The target was a DUF1292 domain-containing protein from Bacillota: MDFKSVLPGVKIVKEDETGKEEELFISQNDKIIVETLNGRKIKGDFMQIEYARYTEEDDIVFVHKDENGENEGIPFDTIADICKL

The starting nanobody, numbered sequentially along its chain, was: EVQLVESGGGVVQPGRSLRLSCAASGFTFSDYSMHWVRQAPGKGLEWIGNINRGGRTHYNPSLKSLVTISRDDSTNTLYLQMNSLRAEDTAIYYCARRPRFYGFGAGELDYWGKGTLVTVSS

Here is the predicted structure of the unmutated complex.
Amino acid sequence: MDFKSVLPGVKIVKEDETGKEEELFISQNDKIIVETLNGRKIKGDFMQIEYARYTEEDDIVFVHKDENGENEGIPFDTIADICKL
Amino acid sequence: EVQLVESGGGVVQPGRSLRLSCAASGFTFSDYSMHWVRQAPGKGLEWIGNINRGGRTHYNPSLKSLVTISRDDSTNTLYLQMNSLRAEDTAIYYCARRPRFYGFGAGELDYWGKGTLVTVSS
Repeated sequence: MDFKSVLPGVKIVKEDETGKEEELFISQNDKIIVETLNGRKIKGDFMQIEYARYTEEDDIVFVHKDENGENEGIPFDTIADICKL
Repeated sequence: EVQLVESGGGVVQPGRSLRLSCAASGFTFSDYSMHWVRQAPGKGLEWIGNINRGGRTHYNPSLKSLVTISRDDSTNTLYLQMNSLRAEDTAIYYCARRPRFYGFGAGELDYWGKGTLVTVSS
């Protein structure tokens, strides 16, 4: 078997107010918008998710931001929505 | 049955402090990120902040100097301390639970209390 490319990625299943599910696949370097619970919108390239399932830390979504080229870790608990562009 | 019951609201003079409580039942409180949200008359919901399972807090930057969130896992109680209250802080204050999932969880707050009214008036 020949591997042509291997990319890290995540599958997100979102549920709307009516209970309808939407599947969303995000690969490393996909352009995304992260909306936070305080209404901030962060546009950038998806980098990774750092999981803290075995610690008291937050799960963190890392984004390379379009606005200033800086990396930002966004605590998952503060995220209202993620969209792929 | 998941229940969240807010208390401690009422009428308070400008410049005073107030502490709100949220009594939780029907779930393992210590496993969840807990949140405060408010709604002023005629306005939309405004997220105040959260406290995660480990006690780390995150705040709406516009409110960061005014509020402190804490939790007591032994009594299943979430707290909101508010200081130097102003008339613009008049709102219904809600506590809410963030769903807990490994990896990506739901992006919404899944259970809400009925709210407690805070009126800041001279």

All structures and binding effects were computed, not measured.

## Trial 1: F104L + A106R

F104L + A106R improved predicted binding and gave the new working design. The starting nanobody could not be placed reliably on the target, but now Leu104 in its CDR3 loop grazed target Glu15, and Arg106 grazed target Glu15 and Glu17. A positive charge plausibly suited these acidic neighbours, though neither edit was tested alone.

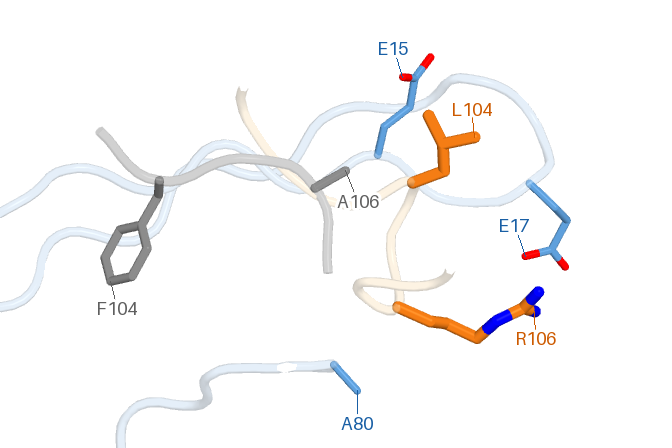
F104L + A106R near target Glu15, Glu17 and Ala80, with the old binder laid onto the new pose (old side chains gray, new orange, target blue). Only one of the repeated predictions is pictured each time, with dashes for its possible hydrogen bonds; the text follows the consensus of the predictions, so the two can differ.

## Trial 2: F101I + Y102L

The sequence containing F101I + Y102L was predicted to bind more loosely and was dropped. In CDR3, Phe101 had only brushed target Phe76, whereas Ile101 packed against target Tyr51, Asp59 and Phe76. Binder position 102 made no steady contact either way, so the contacts did not explain the decline.

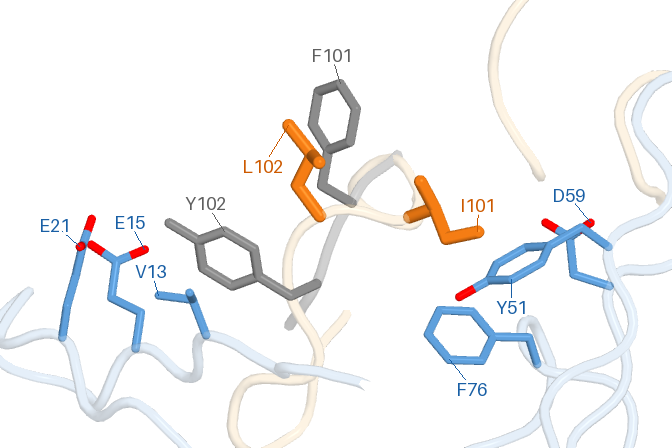
F101I + Y102L, with target residues including Tyr51, Asp59 and Phe76.

## Trial 3: E108K

Relative to the working design, E108K made the nanobody a better predicted binder and was kept. Glu108 in CDR3 had skimmed target Ala80, and Lys108 had no steady partner. Elsewhere, binder Arg98 gained a salt bridge to target Asp77, and binder Leu104 settled against target Phe76. Reversing the charge may have eased the loop's approach to an acidic surface.

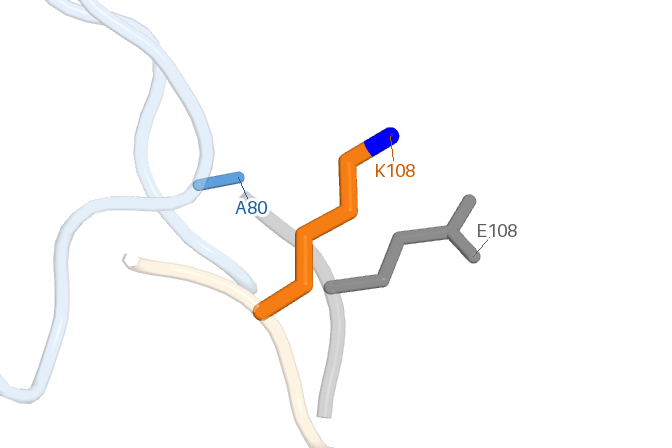
E108K beside target Ala80.

## Trial 4: R106H + G107W

Predicted affinity was compromised with R106H + G107W, and the pair was discarded. Binder Arg106's salt bridge to target Glu15 faded to a light touch with histidine, which is usually uncharged. Binder Gly107 had grazed target Leu37, Ile79 and Ala80, while the much larger tryptophan found no lasting contact.

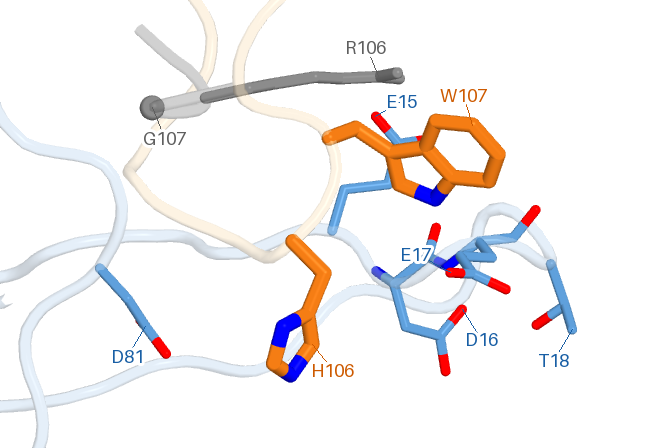
R106H + G107W near target Glu15, Asp16 and Glu17, with the old binder laid onto the new pose.

## Trial 5: G54H + R98I

With G54H + R98I, binding was expected to be far poorer, so the working design stood. Gly54 in CDR2 had merely brushed target Glu56. Arg98 in CDR3 had done much more, hydrogen-bonding to the target backbone at Phe76 and Ile79, packing against Phe76 and Asp77, and pairing with Asp77's charge. The variant had no reliable pose. Isoleucine cannot supply those polar interactions, although His54 may also have contributed.

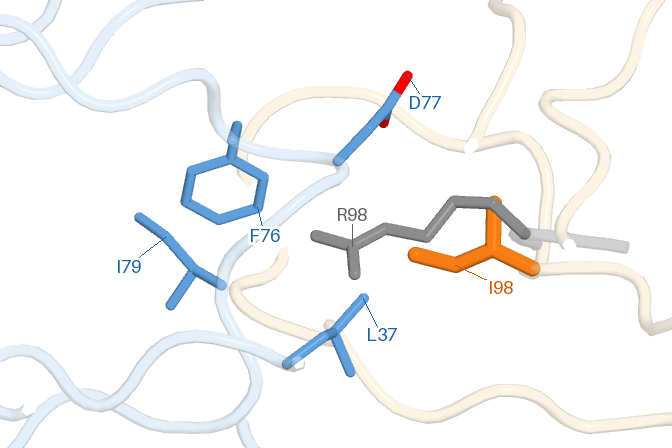
R98I with target Leu37, Phe76, Asp77 and Ile79.

## Trial 6: N52R + R53T

N52R + R53T weakened predicted binding and was set aside. In CDR2, Asn52 had hydrogen-bonded to target Asp58. Arg52 formed salt bridges with target Asp58 and Asp77 and bonded to the backbone of Thr55 and Glu57. Binder position 53 traded faint contacts with target Glu56 and Glu57 for equally faint ones with Thr55 and Glu56.

Binder Arg56 also gained a salt bridge to target Asp58, and binder Ser33 switched from packing against target Asp77 to hydrogen-bonding with it. These richer contacts left the outcome unexplained.

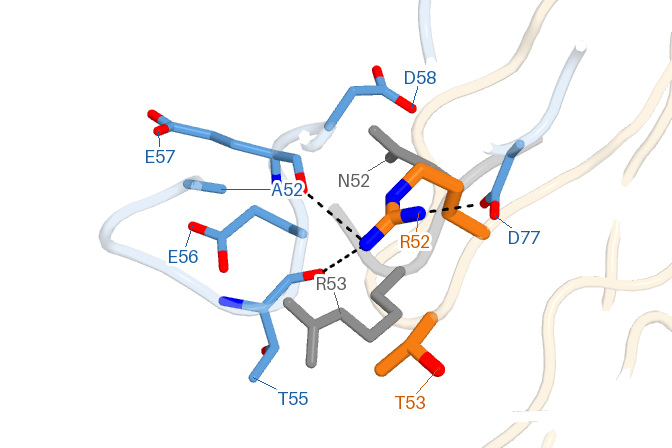
N52R + R53T, with target residues including Thr55, Glu57, Asp58 and Asp77.

## Trial 7: N52G + L104H

The sequence containing N52G + L104H was modelled as binding more loosely and was not kept. Binder Gly52 lost the hydrogen bond to target Asp58. Binder Leu104 had rested against target Ile49, Tyr51, Asp59 and Phe76, a largely hydrophobic patch that the more polar histidine did not hold. Binder Arg98's salt bridge to target Asp77 also disappeared.

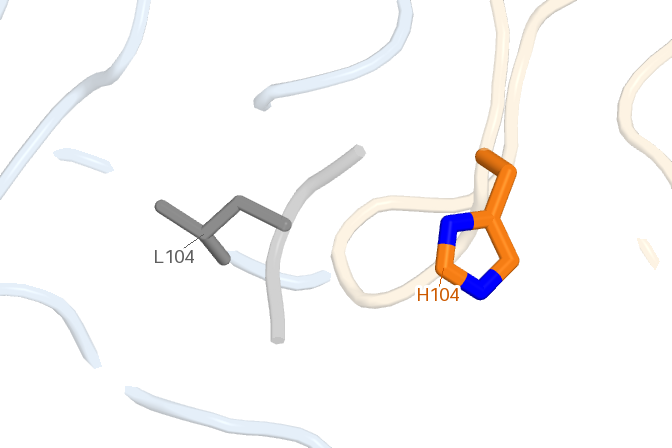
L104H, with the old binder laid onto the new pose and no target residue close enough to draw.

## Trial 8: S33D

Compared with the working design, S33D made the nanobody a far poorer predicted binder and was rejected. Ser33 in CDR1 had sat against target Asp77, and with aspartate there, no dependable pose emerged. Repulsion between two neighbouring carboxylates was the likely cause.

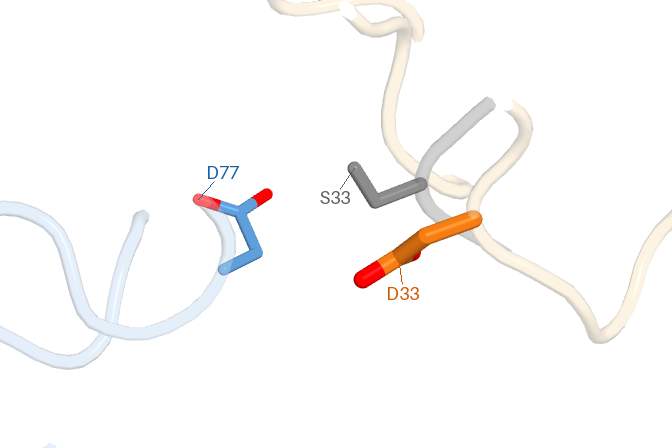
S33D beside target Asp77.

## Trial 9: R53A + L104Y

Computed affinity fell with R53A + L104Y, leaving the working design unchanged. The pose shifted, and binder Tyr104 only grazed target Glu15, abandoning leucine's hydrophobic patch. Binder Ala53 skimmed target Thr55 instead of Glu56 and Glu57. Binder Lys108 gained packing against target Leu37 and Ala80, but this apparently could not offset the losses, which included binder Arg98's packing against target Phe76 and its salt bridge.

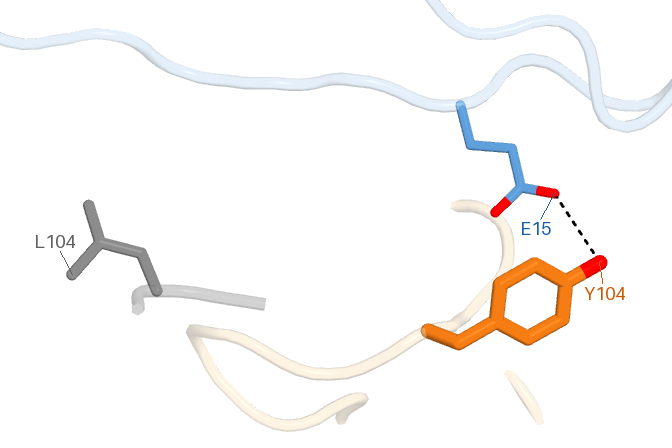
L104Y near target Glu15, with the old binder laid onto the new pose.

## Trial 10: G103I + G107R

With G103I + G107R, binding was expected to be far better, and both CDR3 edits joined the working design. Arg107 replaced glycine's glancing contacts with packing against target Glu15 and a salt bridge to target Glu21. Gly103 had brushed target Asp59, while Ile103 lightly touched target Val13 and Phe76.

The pose shifted too. Binder Tyr102 now packed against target Val10 and Ile12 and made a backbone hydrogen bond with Val13. Replacing two flexible glycines may have helped align the loop along this target strand, though their separate contributions were unknown.

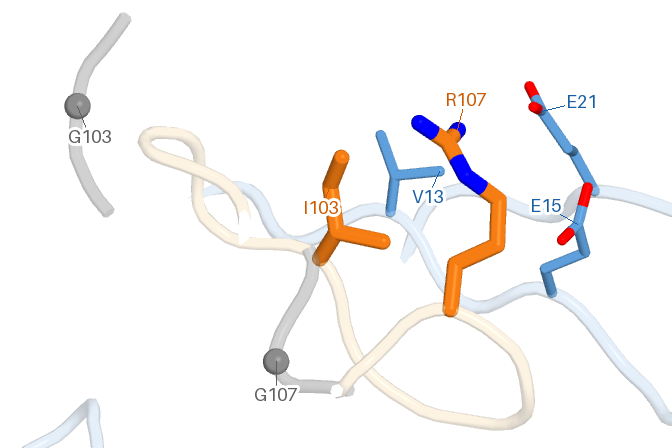
G103I + G107R near target Val13, Glu15 and Glu21, with the old binder laid onto the new pose.

## Trial 11: R98N + R107N

R98N + R107N greatly weakened predicted binding, so both arginines stayed. Binder Asn98 hydrogen-bonded to target Asp77, and binder Asn107 bonded to and packed against target Glu15, but both salt bridges were gone. Binder Tyr102 also left target Val10 and Ile12. Despite gains elsewhere, such as binder Pro61 meeting target Asn38, short neutral amides seemed poor substitutes for arginine's reach and charge.

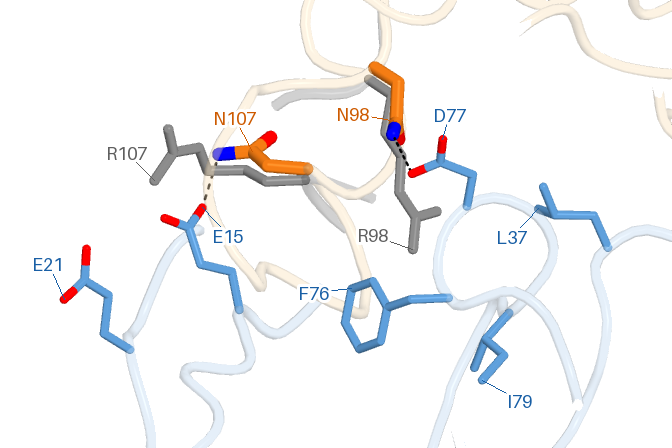
R98N + R107N, with target residues including Glu15, Glu21, Phe76 and Asp77.

## Trial 12: L104D

The sequence containing L104D was predicted to bind far more loosely and was dropped. By now binder Leu104 nestled among target Ile12, Phe76, Ile79, Asp81 and Ile82, with backbone hydrogen bonds to Val13 and Glu15. The aspartate variant could not be placed reliably, probably because burying a negative charge among hydrophobic residues, beside another acid, was too costly.

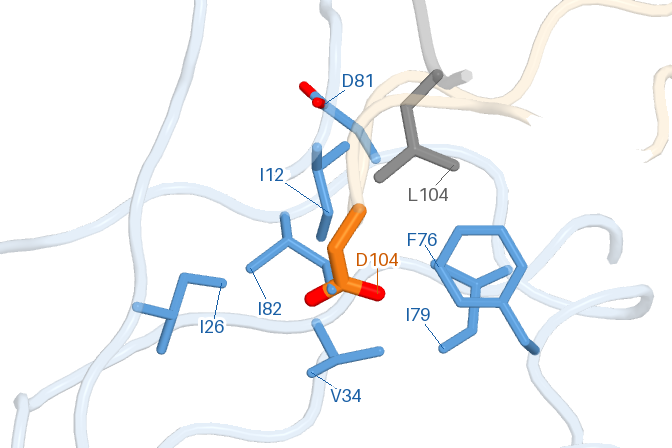
L104D laid onto the earlier pose, with target residues including Ile12, Phe76, Ile79 and Ile82.

## Trial 13: G105Y

Relative to the working design, G105Y made the nanobody a much poorer predicted binder and was discarded. Gly105 in CDR3 had formed a backbone hydrogen bond with target Ala80, whereas Tyr105 only skimmed target Glu15. Binder Arg98 and Tyr102 lost some packing as well. The loop probably needed glycine's small size or backbone freedom here.

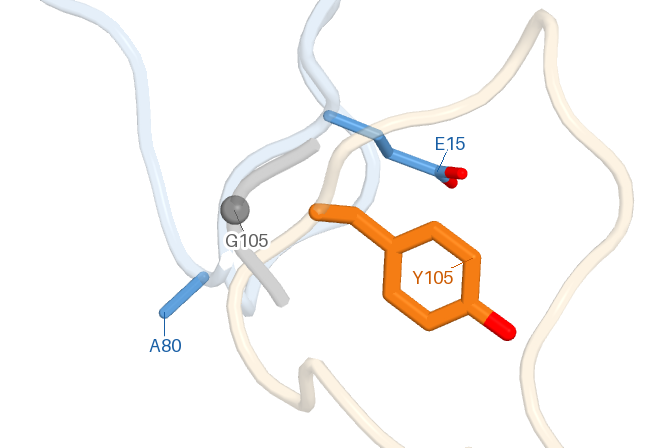
G105Y with target Glu15 and Ala80.

## Trial 14: G54N + R98K

Predicted affinity was severely compromised with G54N + R98K, and neither edit was kept. No reliable pose remained. Binder Gly54 had been bonded, backbone to backbone, to target Thr55, and binder Arg98 had held target Phe76, Asp77 and Ile79. Lysine retained the charge but lacked arginine's broad hydrogen-bonding group. That may have mattered, as may the loss of glycine.

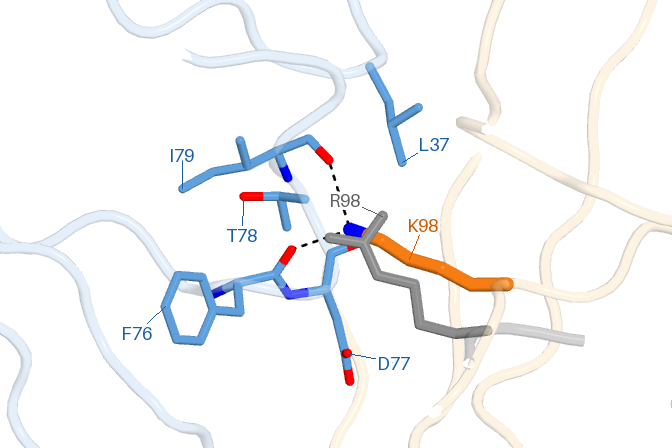
R98K, with target residues including Phe76, Asp77 and Ile79.

## Trial 15: Y102G

With Y102G, binding was expected to be far poorer, so tyrosine stayed. Binder Tyr102 had spanned target Val10, Ile12, Ile49, Tyr51, Asp59 and Phe76, hydrogen-bonding to Asp59 and the Val13 backbone. Glycine held none of these. Binder Phe101 moved onto part of the patch, but Leu104 lost target Ile79 and Arg107 lost its salt bridge, suggesting that the tyrosine had also positioned the rest of CDR3.

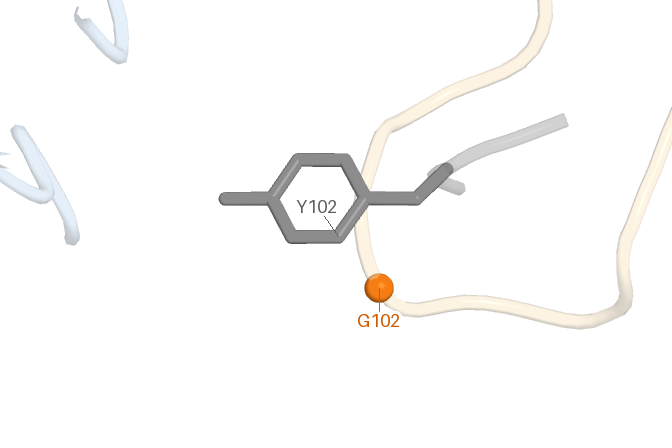
Y102G, with the old binder laid onto the new pose and no target residue close enough to draw.

## Trial 16: S33G + R107N

S33G + R107N sharply weakened predicted binding and was rejected. The edits removed the binder serine that lay against target Asp77 and the arginine that engaged target Glu15 and Glu21. No trustworthy pose remained, and the effect could not be assigned to either edit.

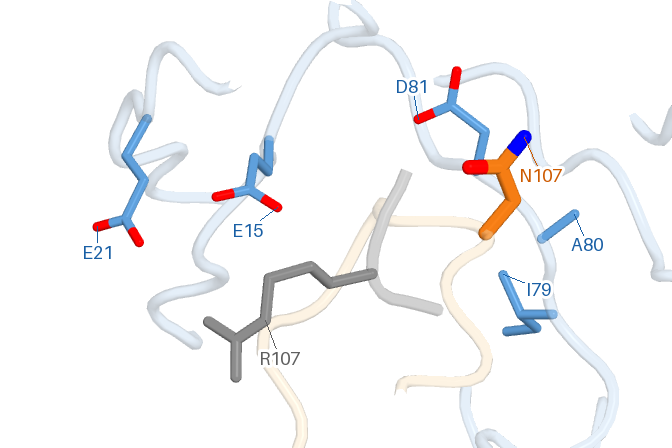
R107N laid onto the earlier pose, with target residues including Glu15 and Glu21.

## Trial 17: R107F

The sequence containing R107F was predicted to bind much more loosely and was set aside. Binder Phe107 only brushed target Glu17, giving up arginine's contacts with Glu15 and Glu21. Binder Arg98 lost its packing against target Phe76, and binder Tyr102 slipped off target Val10 and Ile12. This single edit suggested that bulk could not replace positive charge here.

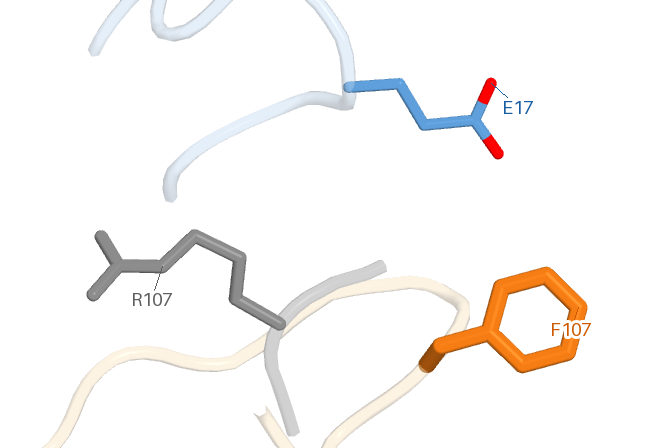
R107F near target Glu17, with the old binder laid onto the new pose.

## What the predictions favored

The best design carried G103I + F104L + A106R + G107R + E108K. It had a confidently modelled interface and far better predicted binding than the start.

Its sequence was: EVQLVESGGGVVQPGRSLRLSCAASGFTFSDYSMHWVRQAPGKGLEWIGNINRGGRTHYNPSLKSLVTISRDDSTNTLYLQMNSLRAEDTAIYYCARRPRFYILGRRKLDYWGKGTLVTVSS

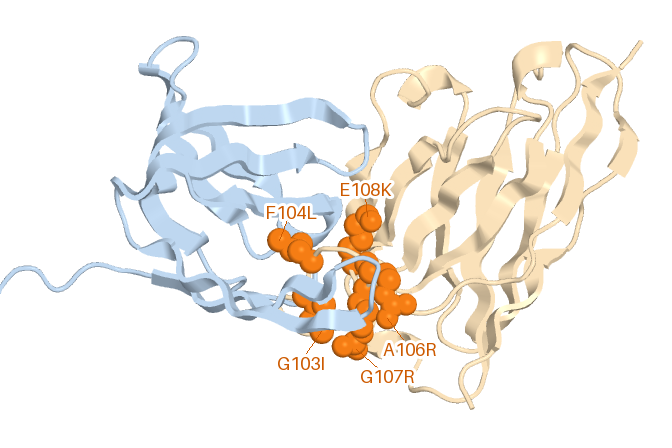
The final complex, with the target pale blue, the binder pale orange and side chains that differ from the start as orange spheres.

The predictions favored a CDR3 that covered the target's hydrophobic patch while pairing with its strand backbone. That called for a large aromatic residue able to hydrogen-bond at binder position 102, an aliphatic leucine at 104, and glycine at 105.

Around this core, they favored positive charge. The binder's Arg98, Arg106 and Arg107 paired with target Asp77, Glu15 and Glu21 respectively, while its Lys108 lay against target Leu37 and Ala80. Outside CDR3, small neutral residues suited the interface, with binder Ser33, Asn52 and Gly54 meeting target Asp77, Asp58 and Thr55. Binder Trp47, His58 and Asn60 added contacts but were never varied.

The clearest things to avoid, judging from single edits, were an acid at binder position 33, 104 or 108, a bulky residue at 105, and the loss of Tyr102's ring or Arg107's charge. Every variant lacking Arg98 was also predicted to bind far more weakly, although each carried a second edit. Extra contacts alone did not ensure a gain, and the predictions favored keeping the hydrophobic core and its flanking arginines engaged together.